The target is a Fis family transcriptional regulator from Spongiibacter, possibly a single domain of it. Its binding site spans a helix, a neighbouring strand and part of a helix near the end of the chain.

Target sequence: MRKTDKHRERQIIDALNTVCERALERSLPGFTWLTHHVDYQRFPNSLTVFCIVEGNAPDSEAWLVEAVCKALRDCNIPLPSNRCHCLSEASYQQRFG

Starting minibinder, 91 residues: MEEKIKIVEELIEKKPSLLKELSPEAFEEAKEILVKERGISEEDAVYLMALYLVKKRGMSFKEIASLAVGGKNEDESRRLFYEAMKKIKEQ

A model of the two together, with the target as the first chain:
Amino acid sequence: MRKTDKHRERQIIDALNTVCERALERSLPGFTWLTHHVDYQRFPNSLTVFCIVEGNAPDSEAWLVEAVCKALRDCNIPLPSNRCHCLSEASYQQRFG
Amino acid sequence: MEEKIKIVEELIEKKPSLLKELSPEAFEEAKEILVKERGISEEDAVYLMALYLVKKRGMSFKEIASLAVGGKNEDESRRLFYEAMKKIKEQ
């Protein structure tokens, strides 16, 4: 991993931790955790965020997508909403577990 | 809650260096000691460490995340930490 990739990785982690903290502060229904996947050789287009949400919580999902996109935009990392996905723990583990 | 905090305090009494320089490596070592010596799950160990840091050290979400999230299995460490913090919030 290049030094610039380590810096970008830290920025992404910090942004996502901020979103998580806000989601927990407001007791966001269904929210469990979130994570990202990235290939720095194809950055930024390879960056994808997964928000793990249980139950039928469309308001929570909308809030999370906007919060993630905004937090990353604030550190100059573009993420369109169609690369921020909400899914259940079971679906996430089936795809990536 | 006081009983759970005492578990971590007992660990500190046995190995005070863990909290002298609180680092990701120290967090991981404390977690491993709790799992091994107390026979508890990694999830419970992360929860106990996070609870101690919130209640006795007054640390923020972000400060604890910088210790608990990362390493070789970032997804797993992130999942365990977020579950721990959600559990603390719900108490």

Every structure and binding verdict here is computed, with no experimental measurement behind it.

At the start, Phe61 on the binder's fourth helix rests against target Glu21 and Leu24. Along the binder's fifth helix, Asp75, Arg78 and Arg79 face the target strand around Trp33, Tyr82 reaches between that strand and the target helix, and Lys86 and Lys89 meet target Leu24 and Glu25, respectively. Each candidate is made from, and compared with, the best design so far, called the parent.

Does predicted binding get worse or better with Phe61Tyr? Worse, most likely, so the parent stays. The substitution adds only a hydroxyl to the ring that lies against target Glu21 and Leu24. A polar group may be costly to bury there, but the candidate cannot be placed reliably on the target, so that remains a guess.

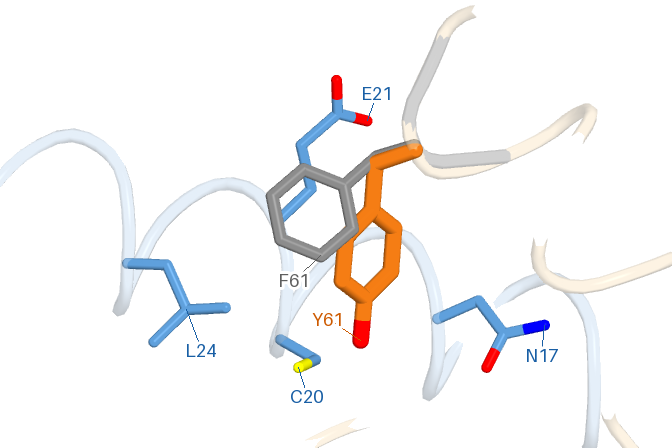
Phe61Tyr is overlaid on the parent's pose near target Asn17, Cys20, Glu21 and Leu24, with the old side chain gray, the new one orange and target residues blue. Each close-up shows one of several predicted models, with close polar atoms joined by dashes; only those that persist from model to model count as bonds in the text.

Is the Glu83Lys candidate worse at binding than the parent? No, it is predicted to be far better, and it becomes the parent. The glutamate only grazes target Thr32 and the lysine has no lasting partner, so local contacts do not explain the gain. The binder repositions, perhaps in response to the reversed charge. Its Lys55 forms a salt bridge with target Glu21, its Gly58 makes a backbone hydrogen bond with target Arg10, and its Phe61 moves from target Glu21 to Ile13.

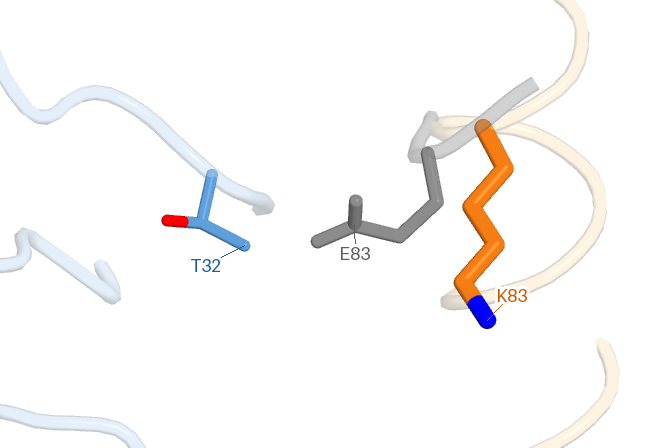
Glu83Lys is shown beside target Thr32.

Should you expect Tyr82Phe with Lys86Asn to leave binding intact, or change it? Expect a large change for the worse. Phenylalanine keeps target Cys20 and Trp33 but loses Phe31 and Leu34. The shorter asparagine still bonds to the backbone of target Phe31, yet no longer reaches Thr32. The binder also shifts and loses its salt bridge to target Glu21, and neither substitution can be blamed alone.

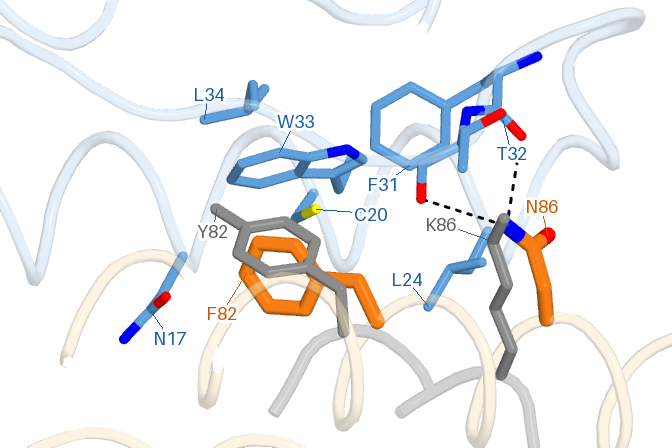
Tyr82Phe and Lys86Asn are shown with target Cys20, Leu24 and Phe31 through Leu34.

Would Arg38Lys with Asp75Arg hurt the binder's grip? No, the modelled grip improves, and both are carried forward. Position 38, on the binder's second helix, has no steady contact either way. At 75, aspartate touches target Trp33 and bonds to Tyr92, whereas arginine lies along target Trp33, Thr35 and His37, hydrogen bonding to Thr35 and the His36 backbone. A long hydrogen bond donor plausibly suits this strand, though the pose changes too, setting binder Phe61 on target Asn17, Cys20 and Glu21.

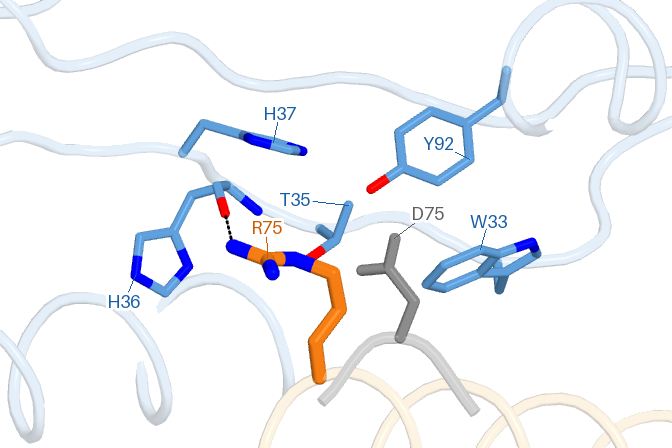
Asp75Arg is shown with target Trp33, Thr35, His36, His37 and Tyr92.

How does binding shift, if at all, with Arg79Met, Tyr82Trp and Lys86Leu? It is predicted to shift downward. Methionine still touches target Trp33 but cannot replace arginine's salt bridge to target Glu89. Tryptophan keeps a hydrogen bond to target Asn17, while losing the one to its backbone and the contact with Leu34. Leucine retains target Leu24 but gives up the bond to the Phe31 backbone. The added hydrophobic surface apparently fails to repay these polar losses.

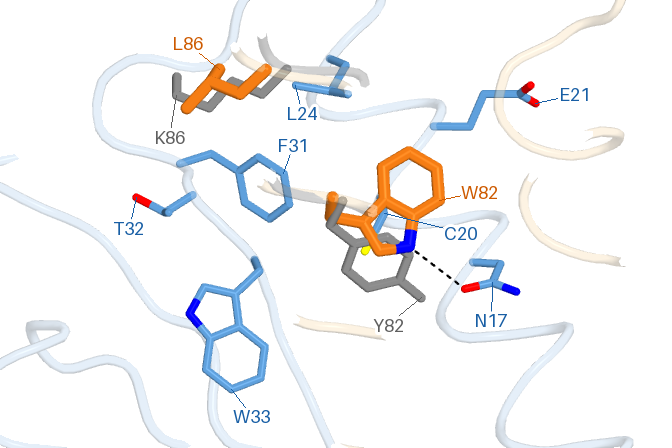
Tyr82Trp and Lys86Leu are shown with target Asn17, Cys20, Glu21, Leu24, Phe31 and Trp33.

What is the expected effect of Phe61Ile? It is expected to diminish binding greatly. The phenyl ring covers target Asn17, Cys20 and Glu21, while the branched isoleucine meets Glu21 and Leu24. Hydrogen bonds from binder Lys62 to target Thr18 and from binder Tyr82 to the target Asn17 backbone also disappear, suggesting that the flat ring helps seat its neighbours.

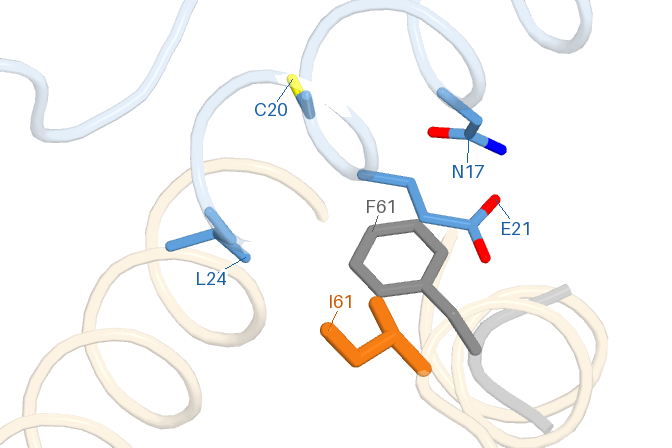
Phe61Ile is shown with target Asn17, Cys20, Glu21 and Leu24.

Does binding get worse or better with Lys62Glu, Tyr82Phe and Met85Gln? Much worse, according to the prediction. Glutamate loses the lysine's hydrogen bond and packing with target Thr18. Phenylalanine cannot bond to target Asn17 and slips off Trp33 and Leu34. Glutamine settles against target Leu24, but binder Phe61 loses its usual contacts, so the damage may have several sources.

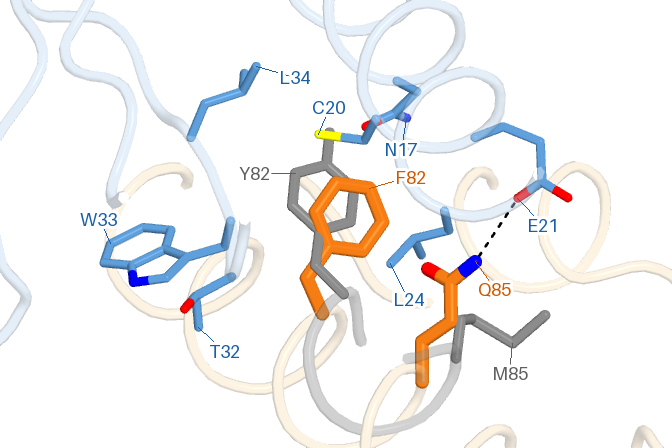
Tyr82Phe and Met85Gln are shown with target Asn17, Cys20, Leu24, Trp33 and Leu34.

Is the candidate with Arg75Lys, Lys86His and Lys89Arg worse at binding than the parent? Yes, it is computed to be far worse. In the parent, these binder positions hydrogen bond to target Thr35 and His36, to Phe31, and to Ser27, respectively. No trustworthy arrangement emerges for the candidate, so which bonds survive is unknown. Even among basic residues, reach and hydrogen bond geometry differ, and histidine is usually uncharged.

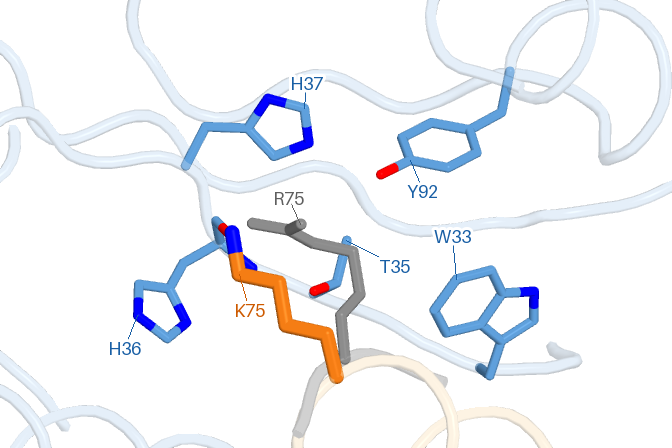
Arg75Lys is shown with target Trp33, Thr35, His36, His37 and Tyr92.

Should you expect Arg75His to preserve binding, or change it? Change it, with a steep predicted decline. Histidine keeps the hydrogen bond to target Thr35 and still touches His37, but it loses Trp33 and the bond to the His36 backbone. The compact ring seems unable to span the stretch of strand that arginine covers.

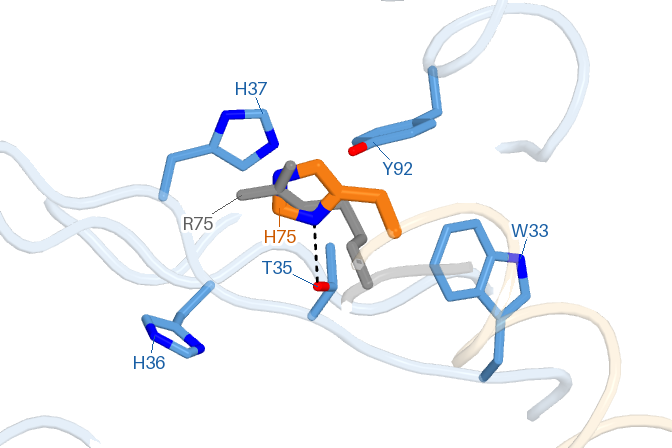
Arg75His is shown with target Trp33, Thr35, His36, His37 and Tyr92.

Would Phe61Glu hurt the binder's grip? Yes, it would sharply weaken modelled binding. Glutamate loses target Asn17 and Cys20 and touches only Glu21, itself acidic. Binder Lys62 and Tyr82 lose the same hydrogen bonds as with isoleucine at 61. Since a hydrophobic replacement also fares badly, losing the ring probably matters beyond any charge repulsion.

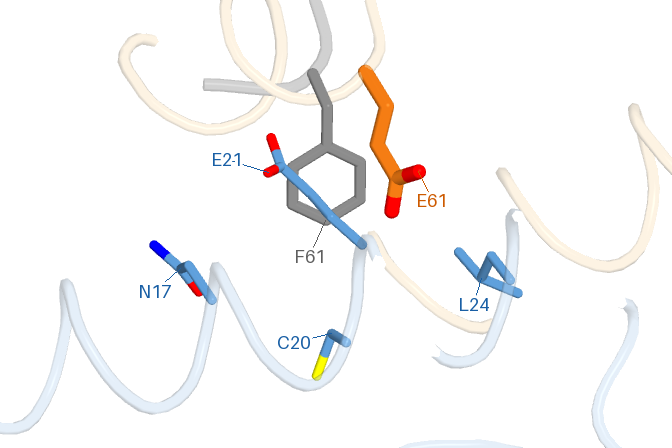
Phe61Glu is shown with target Asn17, Cys20, Glu21 and Leu24.

How does binding shift, if at all, with Tyr82Phe alone? The prediction shifts far downward. The ring still lies against target Asn17, Cys20, Trp33 and Leu34, but the hydrogen bonds to Asn17 and its backbone are gone. Because the substitution removes only the hydroxyl, it strongly suggests that this group anchors the ring to the target helix.

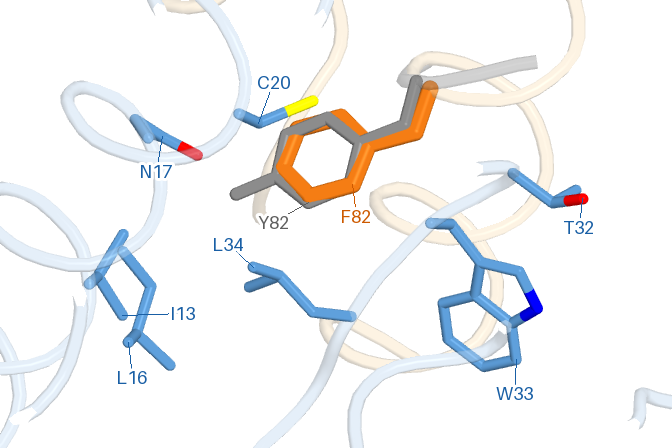
Tyr82Phe is shown with target Ile13, Leu16, Asn17, Cys20, Trp33 and Leu34.

What is the expected effect of Ala26Glu, Lys38Arg and Val69Ile together? They are expected to enhance binding, and this candidate becomes the parent, with its original Arg38 restored. Positions 26 and 38 on the binder's second helix make no lasting target contact. In a binder loop, valine at 69 brushes target Ile13, and the larger isoleucine brushes Asn17 too. Such faint contacts do not explain the gain, and no single substitution can take the credit.

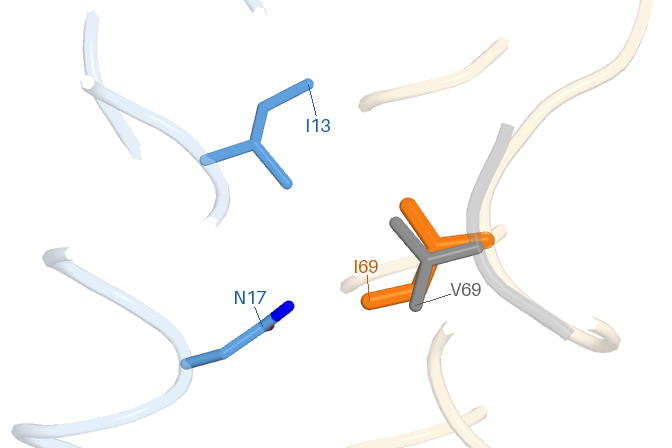
Val69Ile is shown with target Ile13 and Asn17.

Does binding get worse or better with Arg75Tyr and Met85Trp? Far worse, the prediction says. Tyrosine keeps target Trp33 but turns to Tyr92 and Gln93, abandoning arginine's bonds to Thr35 and the His36 backbone. Tryptophan presses on target Leu24, which methionine hardly reaches. The new aromatic contacts seem a poor exchange for the hold on the strand.

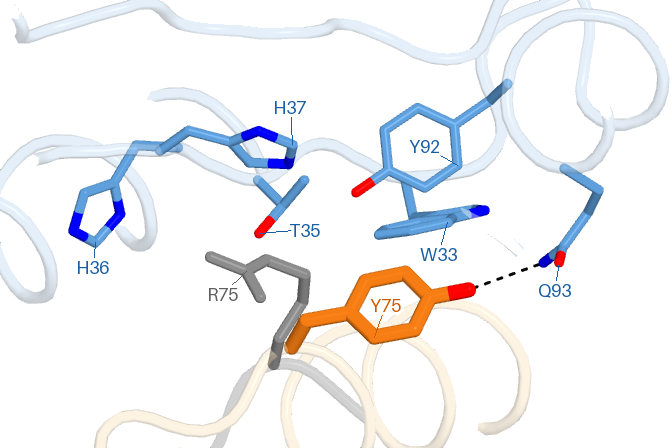
Arg75Tyr is shown with target Trp33, Thr35, His36, His37, Tyr92 and Gln93.

Is the candidate with Ile69Ser, Tyr82Met and Met85Ile worse at binding than the parent? Yes, by a wide predicted margin. Serine stays at the fringe of the interface, and isoleucine at 85 gains contact with target Leu24. Methionine finds hydrophobic partners in target Cys20, Leu24, Phe31 and Trp33, but makes no bond to Asn17. That echoes Tyr82Phe, although the other substitutions may contribute.

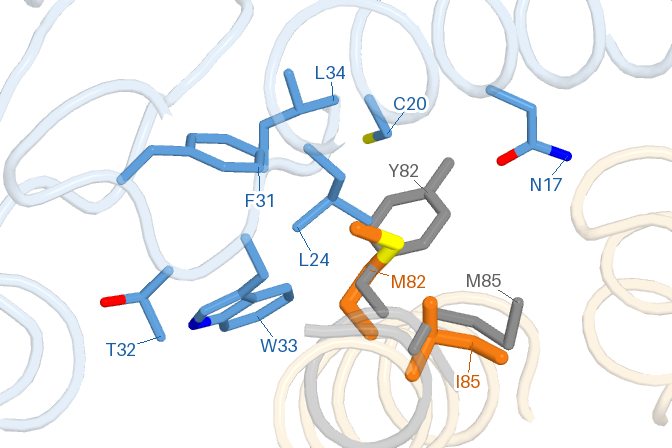
Tyr82Met and Met85Ile are shown with target Asn17, Cys20, Leu24, Phe31 and Trp33.

Should you expect Phe61Asn, Ala65Gln and Lys86Met to leave binding intact, or change it? Expect it to change, much for the worse. Asparagine gives up the ring's packing and merely skims target Leu24. Methionine matches lysine's contacts with target Leu24, Phe31 and Thr32, but has no amine to bond to the Phe31 backbone. A new hydrogen bond from binder Gln65 to target Asn17 appears too little to compensate.

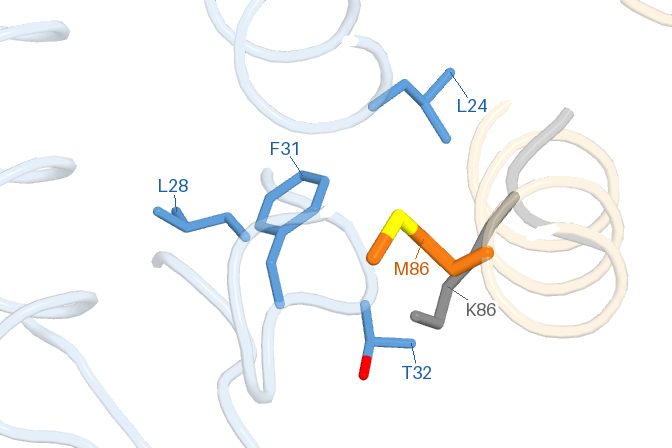
Lys86Met is shown with target Leu24, Leu28, Phe31 and Thr32.

Would Ile69Ala, Arg75Asn and Tyr82Phe hurt the binder's grip? Yes, predicted binding would be far weaker. Alanine loses the loop residue's light touch on the target. Asparagine bonds to target Thr35 but keeps none of arginine's other strand contacts, and phenylalanine again drops the bonds to target Asn17. Tyr82Phe is very costly even alone, so the share of the other two is unclear.

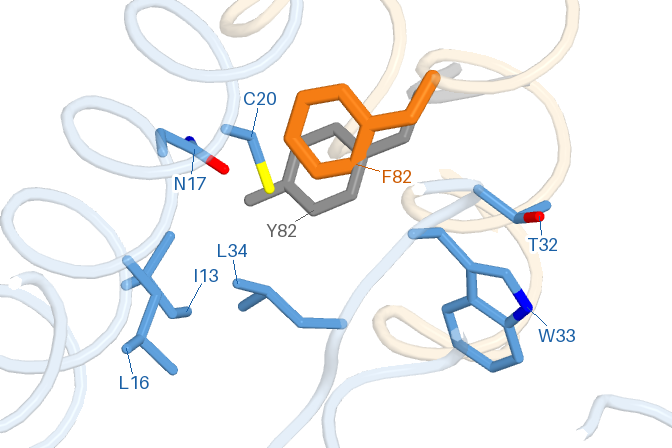
Tyr82Phe is shown among target Ile13, Leu16, Asn17, Cys20, Trp33 and Leu34.

How does binding shift, if at all, with Arg79Val and Lys89Thr? It shifts steeply downward in the computed result. Valine still touches target Trp33, but the salt bridge to target Glu89 is lost, as is the bond from binder Arg75 to target Thr35. Binder position 89 has only glancing contacts before and after. This points toward Arg79, as the earlier methionine candidate might, though neither tests it alone.

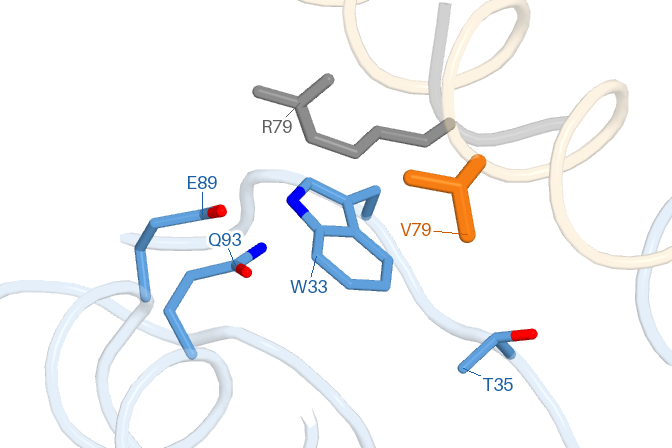
Arg79Val is shown with target Trp33, Thr35, Glu89 and Gln93.

What is the expected effect of Glu74Lys, Lys83Gln and Lys86His? They are expected to diminish binding severely. In the parent, Glu74 touches target Ile13 and sits near the similarly charged target Glu9, so a lysine might seem helpful. However, the candidate also replaces Lys83, now resting on target Thr32, and Lys86, which bonds to the target Phe31 backbone. Its position on the target is too uncertain to reveal the cause.

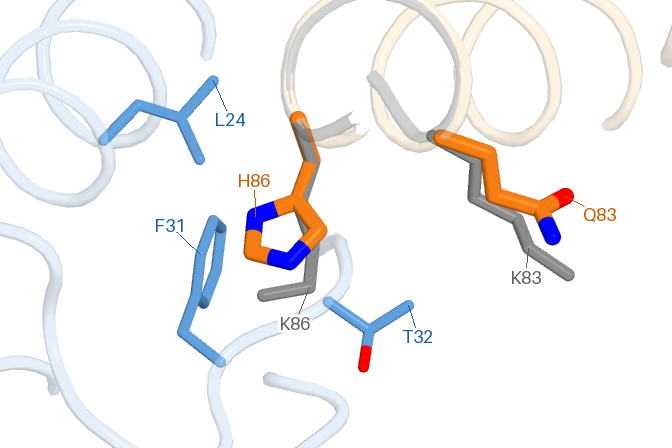
Lys86His and Lys83Gln are overlaid on the parent's pose near target Leu24, Phe31 and Thr32.

The best design of the series carries Ala26Glu, Val69Ile, Asp75Arg and Glu83Lys. It is predicted to bind far better than the start, and its interface is modelled with confidence.

Its sequence: MEEKIKIVEELIEKKPSLLKELSPEEFEEAKEILVKERGISEEDAVYLMALYLVKKRGMSFKEIASLAIGGKNERESRRLFYKAMKKIKEQ

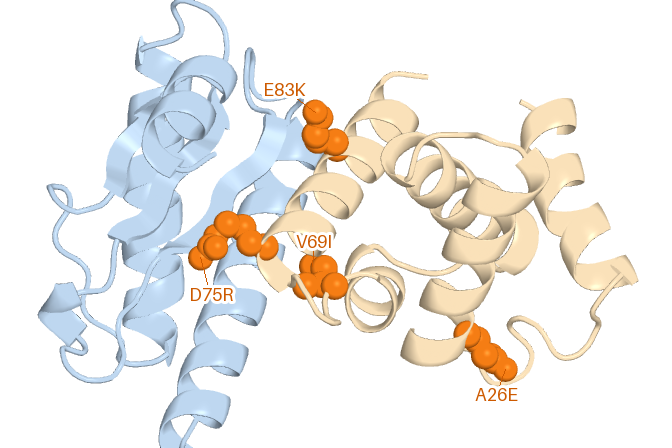
The whole final complex is shown with the target pale blue, the binder pale orange and side chains that differ from the start as orange spheres.

Against the target helix, the predictions favor two particular aromatic residues. Binder position 61 prefers phenylalanine, lying over target Asn17, Cys20 and Glu21; tyrosine, isoleucine and glutamate each do worse. Binder position 82 prefers tyrosine, whose ring packs between helix and strand while its hydroxyl bonds to target Asn17. Nearby, binder Lys62 adds a hydrogen bond to target Thr18.

Along the target strand, the predictions favor long, positively charged side chains. Binder Arg75 spans target Trp33 to His37, binder Arg78 bonds to target His36, and lysine does far better than glutamate at binder position 83, beside target Thr32. Binder Arg79, paired with target Glu89, and binder Lys86, bonded to the target Phe31 backbone, also look worth keeping, though they are only ever changed alongside other residues. The changes to avoid, on these predictions, are removing the ring at 61 or the hydroxyl at 82, shortening the side chain at 75, and trading these polar contacts for hydrophobic bulk.